# Design review: a nanobody against NTF2-related export protein

Target, NTF2-related export protein: MNSDIKAKVESCARTADTFTRLYYASVDNRRHQIGRLYLDNATLSWNGNGATGRQMIESYFLELPTSNHQLNTLDAQPILDPAVANQLTYLIMAGGTVKFAHQPIRNFQQTFIVTAENDKWKVASDCYRLQEV

Starting nanobody: EVQLVESGGGLVQPGGSLRLSCAASGFNFDNYSMSWVRQAPGKGLEWVATINMFGSSTDYVDSVKGRFTISRDNAKKSLYLQMNSLRAEDTAVYYCAAHSSYDLDDSDSSRYRGQGTLVTVSS

Predicted structure:
Amino acid sequence: MNSDIKAKVESCARTADTFTRLYYASVDNRRHQIGRLYLDNATLSWNGNGATGRQMIESYFLELPTSNHQLNTLDAQPILDPAVANQLTYLIMAGGTVKFAHQPIRNFQQTFIVTAENDKWKVASDCYRLQEV
Amino acid sequence: EVQLVESGGGLVQPGGSLRLSCAASGFNFDNYSMSWVRQAPGKGLEWVATINMFGSSTDYVDSVKGRFTISRDNAKKSLYLQMNSLRAEDTAVYYCAAHSSYDLDDSDSSRYRGQGTLVTVSS
Repeated sequence: MNSDIKAKVESCARTADTFTRLYYASVDNRRHQIGRLYLDNATLSWNGNGATGRQMIESYFLELPTSNHQLNTLDAQPILDPAVANQLTYLIMAGGTVKFAHQPIRNFQQTFIVTAENDKWKVASDCYRLQEV
Repeated sequence: EVQLVESGGGLVQPGGSLRLSCAASGFNFDNYSMSWVRQAPGKGLEWVATINMFGSSTDYVDSVKGRFTISRDNAKKSLYLQMNSLRAEDTAVYYCAAHSSYDLDDSDSSRYRGQGTLVTVSS
């Protein structure tokens, strides 16, 4: 493996670990702050329901029941495309279980595209899926 | 444990040069913007320079522009300050500081600063 690519993959893994830890802690315990992790023009697909833009995404999450996520799997890789030049962008795939208030525990899968904007990691694209019972 | 350890300070004549280093451990250095701040004897903290987490953007206080260069090496988890054309007013304890790359209340404030390294510019 090219040493530059290996270093990027290792940095990506560290970033994904820190980001998802902070993300799920925020959505479960500090949900009023969750919109701050999204770009102004971010997109969300939440179990088939779409929201576009930081304000709409924040509003969508605030209407969801309280939640407790447990992360079981995490995979991440850098997106090495010149079209995203000068801005590190990572694909992060997280999976685990979630307990929404007054609902049974279910499996979830969440895929993020995150990018570093002005020294802050922000979500550009978010796809959340609950597993059917 | 988070650690920031500065080094490279010392006594130098006016017009001389020094290179400060800051070794980081215990956190994901790649995800932090880094700064140098200094405290002259009997004065408050003064921001000196900042470098983004990629090393691609830098900013300096006016009094050091053209004389100081901030840089970083993410592979070595190290921050540097090259100080040229030193003046008596540059005498201070120099600290490195780390600022979170996540826009959250608990992670957005500068939380890490080292113990400092003394730079004395004197004839």

The site spans helices, strands and loops of the target. One helical stretch presents polar Ser11, Arg14 and Thr15, followed by Thr18 and hydrophobic Phe19 and Leu22. Another supplies Gln33, Arg36 and Leu37. The strands contribute Ala116, Lys120, Trp121 and Lys122, and the loops add Arg30, Asn86, Leu88 and Asp119.

All structures and binding effects described here are computed, not measured. Residues are numbered sequentially along each chain, without an antibody numbering scheme. Each round makes one substitution in the parent sequence, meaning the best design so far.

## CDR2 and CDR3 around the target's strands and helices

Round 1 changes binder methionine 53 to glutamine, and versus the parent sequence the variant is predicted to bind worse. Met53 rests against target Asp119 and Trp121. The variant cannot be placed reliably, so a penalty for trading hydrophobic packing for a polar amide is only an inference.

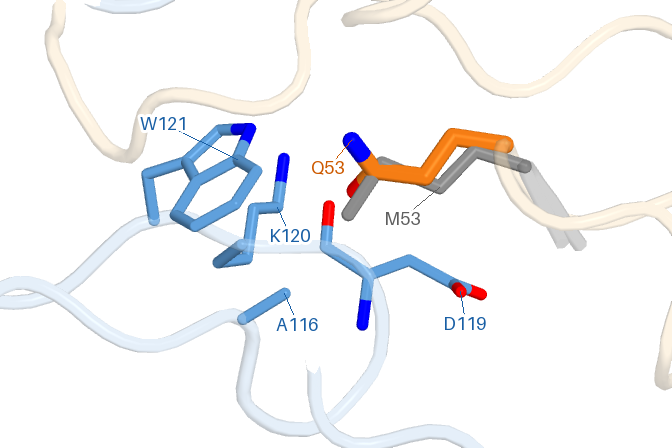
Methionine 53 to glutamine near target Asp119 and Trp121, with the old side chain gray, the new one orange and target residues blue. In every panel, a dashed line is a polar contact in that particular model; the discussion ignores those that don't recur across predictions.

Round 2, serine 101 to alanine, leaves predicted affinity about as it is. The binder loses a hydrogen bond to the backbone of target Asp119 but keeps its backbone-to-backbone bond with target Trp121. The hydroxyl therefore seems dispensable, though with nothing gained the parent keeps serine.

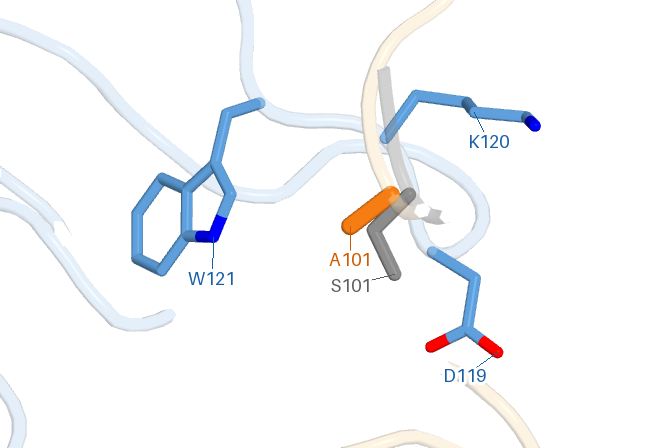
Serine 101 to alanine beside target Asp119, Lys120 and Trp121.

In round 3, aspartate 103 to leucine in CDR3 strongly disfavors modelled binding. Asp103 lies against target Arg36 and forms a salt bridge with target Lys122. No dependable pose emerges for the variant, but an uncharged, greasy side chain is plausibly a poor match for these basic neighbors.

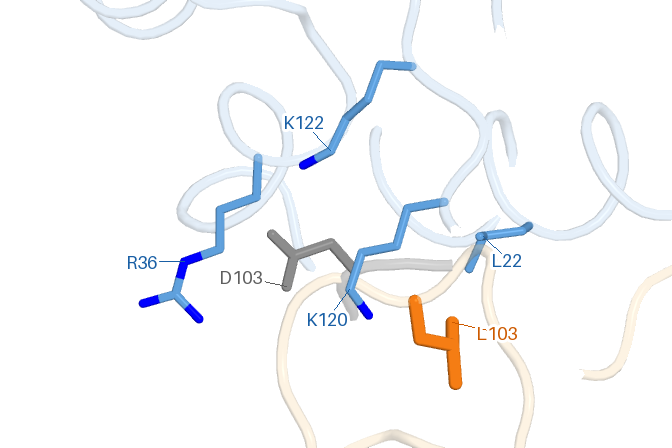
Aspartate 103 to leucine with target Arg36, Lys120 and Lys122.

The round 4 variant, leucine 104 to glycine, is predicted to be a far worse binder than the parent. Leu104 makes hydrophobic contact with target Leu22 and Leu37. The variant's placement is uncertain, but removing the side chain probably sacrifices that packing and may loosen CDR3. The starting design remains the parent.

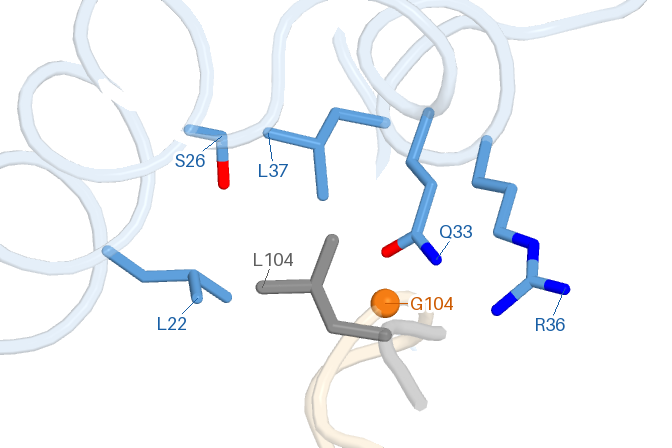
Leucine 104 to glycine among target Leu22, Gln33 and Leu37.

In round 5, the computed effect of phenylalanine 54 to isoleucine on binding is positive. Phe54 touches target Leu88 and Ala116, whereas Ile54 touches only Leu88. Elsewhere, binder Ser33 now meets target Asp119, binder Ser101 loses its bond to that residue's backbone, and binder Lys77 approaches the like-charged target Arg14. These mixed changes do not clearly explain the gain. Ile54 is carried forward.

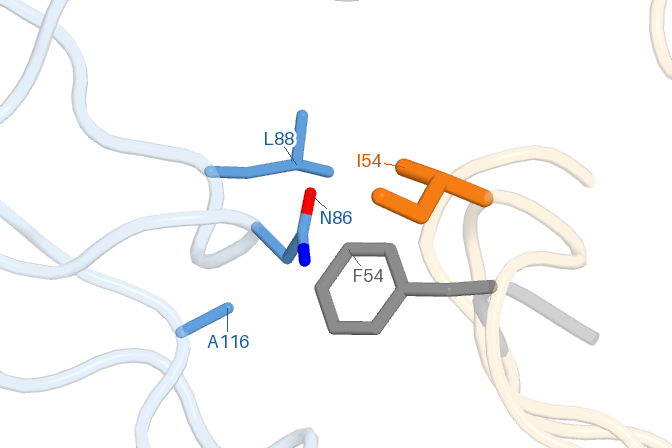
Phenylalanine 54 to isoleucine near target Asn86, Leu88 and Ala116.

## CDR1 beside target Ser11 and Arg14

Round 6 takes binder aspartate 30 to tyrosine, which lowers predicted affinity. Asp30 hydrogen-bonds to target Ser11 and pairs with the charge of target Arg14. Tyrosine gives up both interactions and leans on target Ala7 and Ser11, apparently too little compensation on this polar surface.

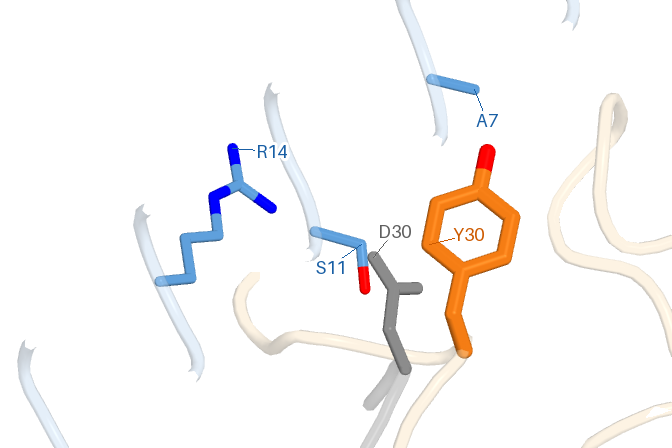
Aspartate 30 to tyrosine with target Ala7, Ser11 and Arg14.

Versus the parent sequence, asparagine 28 to aspartate in round 7 is predicted to bind better. Both binder residues lie against target Arg14, but the amide's hydrogen bond becomes a salt bridge. Adding a complementary charge with almost no change in shape is the likely benefit. Asp28 joins Ile54 in the parent.

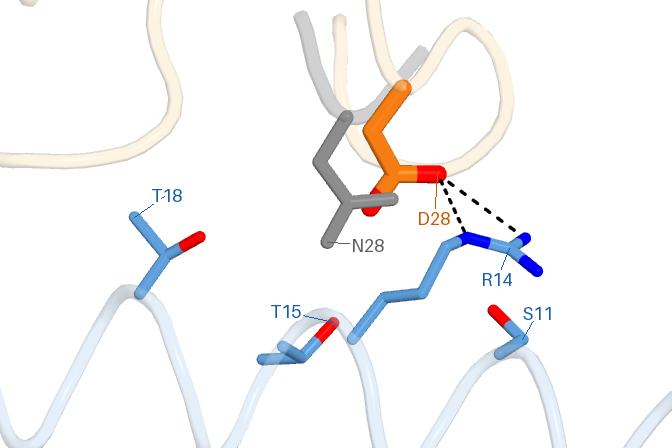
Asparagine 28 to aspartate beside target Ser11, Arg14 and Thr15.

## CDR2 against the target's loops

Round 8 applies methionine 53 to glutamine to this newer parent, and it greatly weakens predicted affinity. Here Met53 packs against target Asp119 and bonds to it through the binder's backbone, while Gln53 makes only a hydrogen bond to the backbone of Asp119. Binder Asn31 also loses its bond to target Trp121, and moving binder Lys77 away from target Arg14 does not rescue the variant. With round 1, this suggests that methionine's packing is worth more than an amide's polar contact.

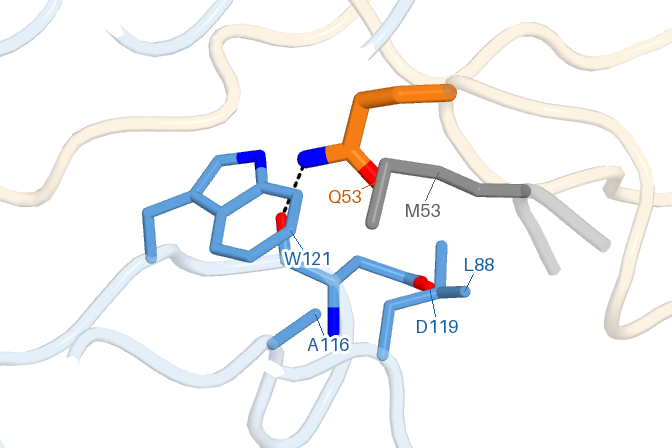
Methionine 53 to glutamine among target Leu88, Ala116, Asp119 and Trp121.

In round 9, isoleucine 54 to histidine in CDR2 disfavors modelled binding. In the current parent Ile54 reaches target Asn86 and Leu88, and histidine retains only Leu88. Since isoleucine also outranks phenylalanine, a branched aliphatic group may fit this loop better than a flat ring.

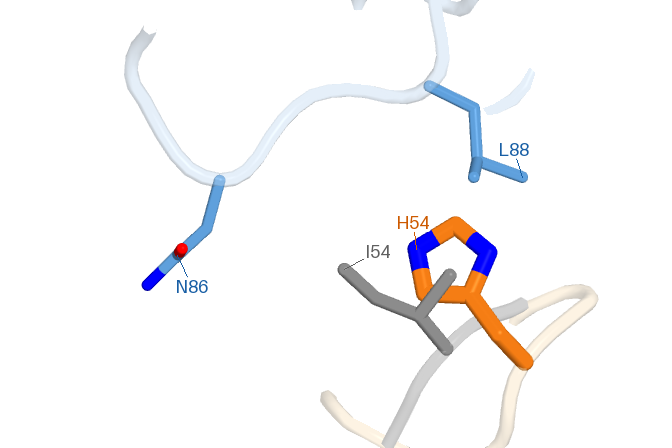
Isoleucine 54 to histidine beside target Asn86 and Leu88.

## CDR1 and CDR3 around target Trp121 and the charged side chains

The round 10 variant, asparagine 31 to serine, is expected to be a worse binder than the parent. Asn31 hydrogen-bonds to both target Thr15 and Trp121, linking a helix to a strand, and the shorter serine reaches only Thr15. Binder Asp28 gains bonds to target Thr15 and binder Asp30 settles against target Ser11, but these apparently do not replace the link.

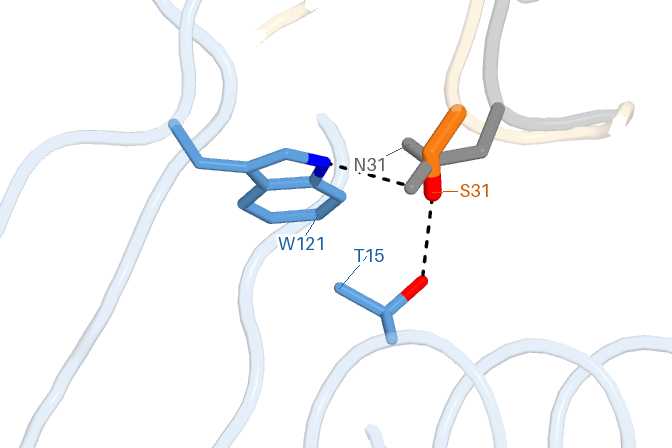
Asparagine 31 to serine with target Thr15 and Trp121.

In round 11, the predicted effect of asparagine 31 to isoleucine is strongly negative. Both hydrogen bonds disappear, leaving a contact with target Thr18. Isoleucine is similar in size to asparagine but has no polar side-chain atoms, so it may leave the former partners unsatisfied.

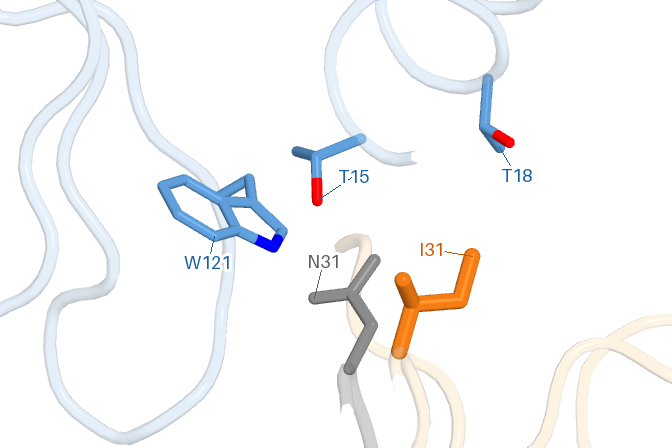
Asparagine 31 to isoleucine with target Thr15, Thr18 and Trp121.

Round 12 changes binder aspartate 103 to asparagine, which sharply lowers computed affinity. The parent's salt bridge to target Lys122 requires a charge that asparagine lacks, and the variant has no trustworthy pose. Because this near match in shape suffers a large loss, as leucine does, the negative charge is probably what matters.

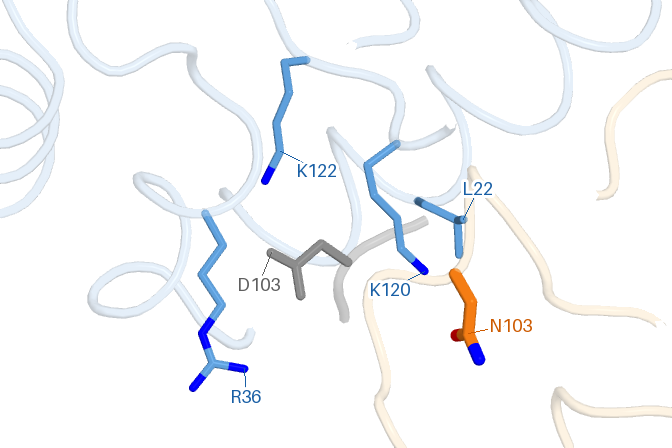
Aspartate 103 to asparagine, laid onto the earlier design's pose, with target Arg36, Lys120 and Lys122.

Versus the parent sequence, serine 33 to histidine in round 13 is predicted to bind worse. Either binder residue contacts target Asp119, and binder Asp103 even gains a salt bridge with target Arg36. The contacts leave this loss unexplained.

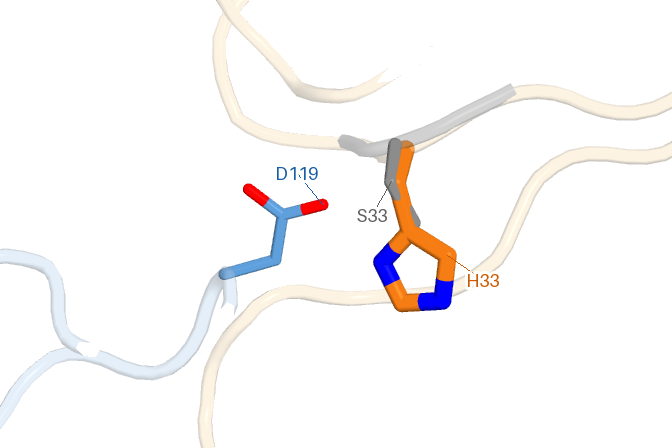
Serine 33 to histidine beside target Asp119.

Round 14, aspartate 106 to serine, weakens predicted affinity. Binder Asp106 lies against target Arg30 and forms a salt bridge with it, whereas serine makes no lasting contact with the target. The missing charge pair is the likely cost.

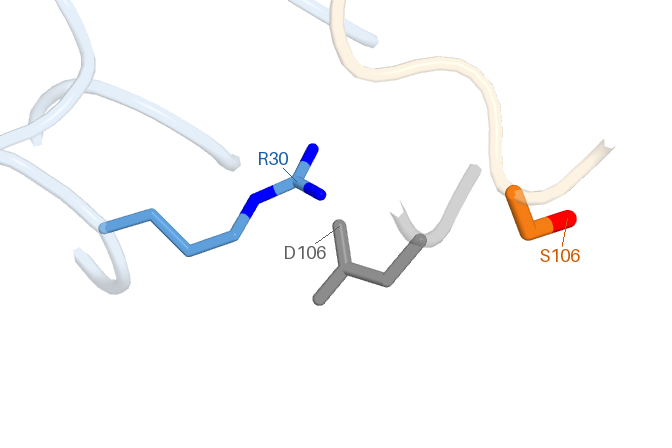
Aspartate 106 to serine near target Arg30.

## CDR1 around target Thr15

In round 15, asparagine 31 to glycine in CDR1 disfavors modelled binding. Glycine loses the bonds to target Thr15 and Trp121 without finding a stable replacement, and binder Asp28 loses its salt bridge to target Arg14. The penalty is smaller than for isoleucine, perhaps because a gap is easier to tolerate here than nonpolar bulk. The parent is still the round 7 design.

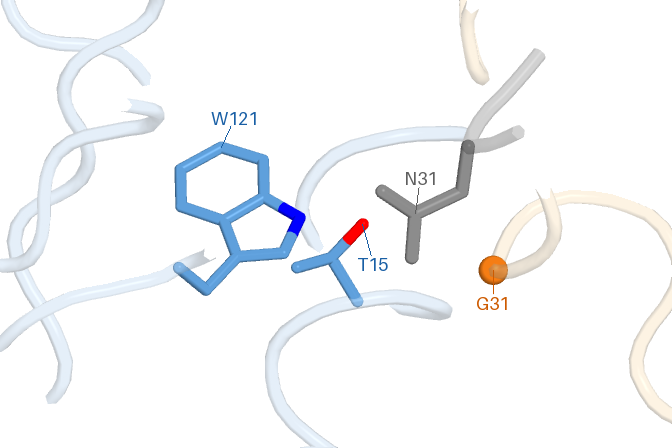
Asparagine 31 to glycine with target Thr15 and Trp121.

The round 16 variant, aspartate 28 to glutamine, is predicted to be a better binder than the parent. Gln28 gives up the salt bridge but stays against target Arg14, and it hydrogen-bonds to target Thr15 and the backbone of target Ser11. Binder Lys77 is no longer close to target Arg14, while binder Leu104 loses contact with target Leu22. Charge seems to help a short side chain at position 28, but glutamine's longer reach may help more. Gln28 is kept.

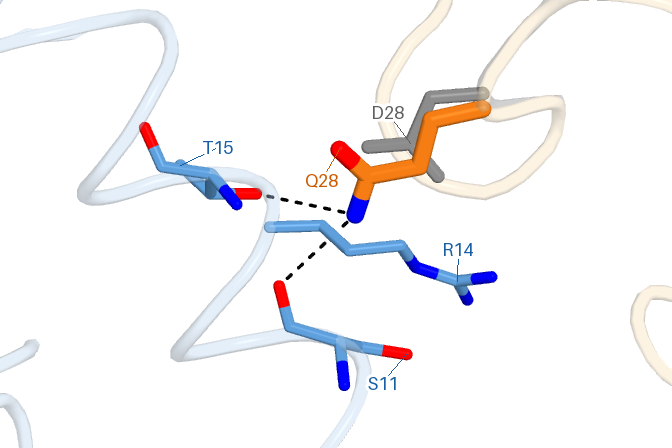
Aspartate 28 to glutamine beside target Ser11, Arg14 and Thr15.

## The whole interface

The best design overall is the round 16 variant, which is predicted to bind far better than the start. It differs by two substitutions, asparagine 28 to glutamine and phenylalanine 54 to isoleucine.

Final nanobody: EVQLVESGGGLVQPGGSLRLSCAASGFQFDNYSMSWVRQAPGKGLEWVATINMIGSSTDYVDSVKGRFTISRDNAKKSLYLQMNSLRAEDTAVYYCAAHSSYDLDDSDSSRYRGQGTLVTVSS

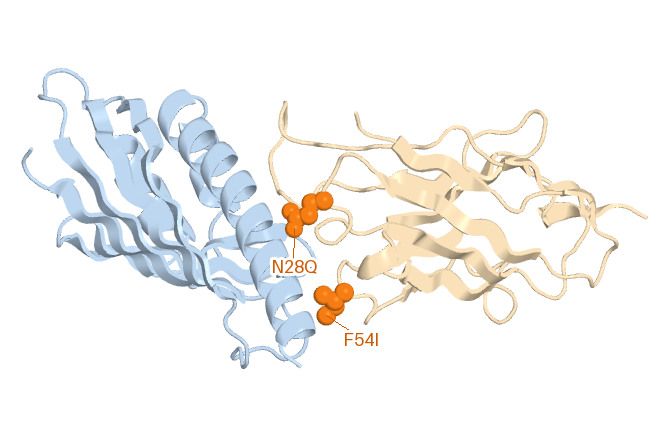
The final complex, with the target pale blue, the binder pale orange and the side chains that differ from the start as orange spheres.

In CDR1, the predictions favor polar side chains that reach specific partners: glutamine at 28, ahead of aspartate and then asparagine, with aspartate at 30 and asparagine at 31 to link target Thr15 and Trp121. Serine is preferred over histidine at 33. In CDR2, they favor nonaromatic hydrophobic groups, with methionine at 53 against target Asp119 and Trp121, and isoleucine at 54 against target Asn86 and Leu88.

In CDR3, they favor a negative charge at 103 for target Lys122 and leucine at 104 for target Leu37. Aspartate is also preferred at 106, although its pairing with target Arg30 does not appear in the final model. Binder positions 100 and 101 bond through their backbones, and 101 tolerates alanine. Binder Tyr102 sits among target Thr18, Phe19, Leu22 and Trp121, and binder Asp105 pairs with target Arg36, but neither is varied here, so their importance rests on modelled contacts alone.

The changes to avoid most, by predicted cost, are neutralizing binder position 103, removing the side chain at 104, placing isoleucine at 31 and replacing the methionine at 53 with glutamine.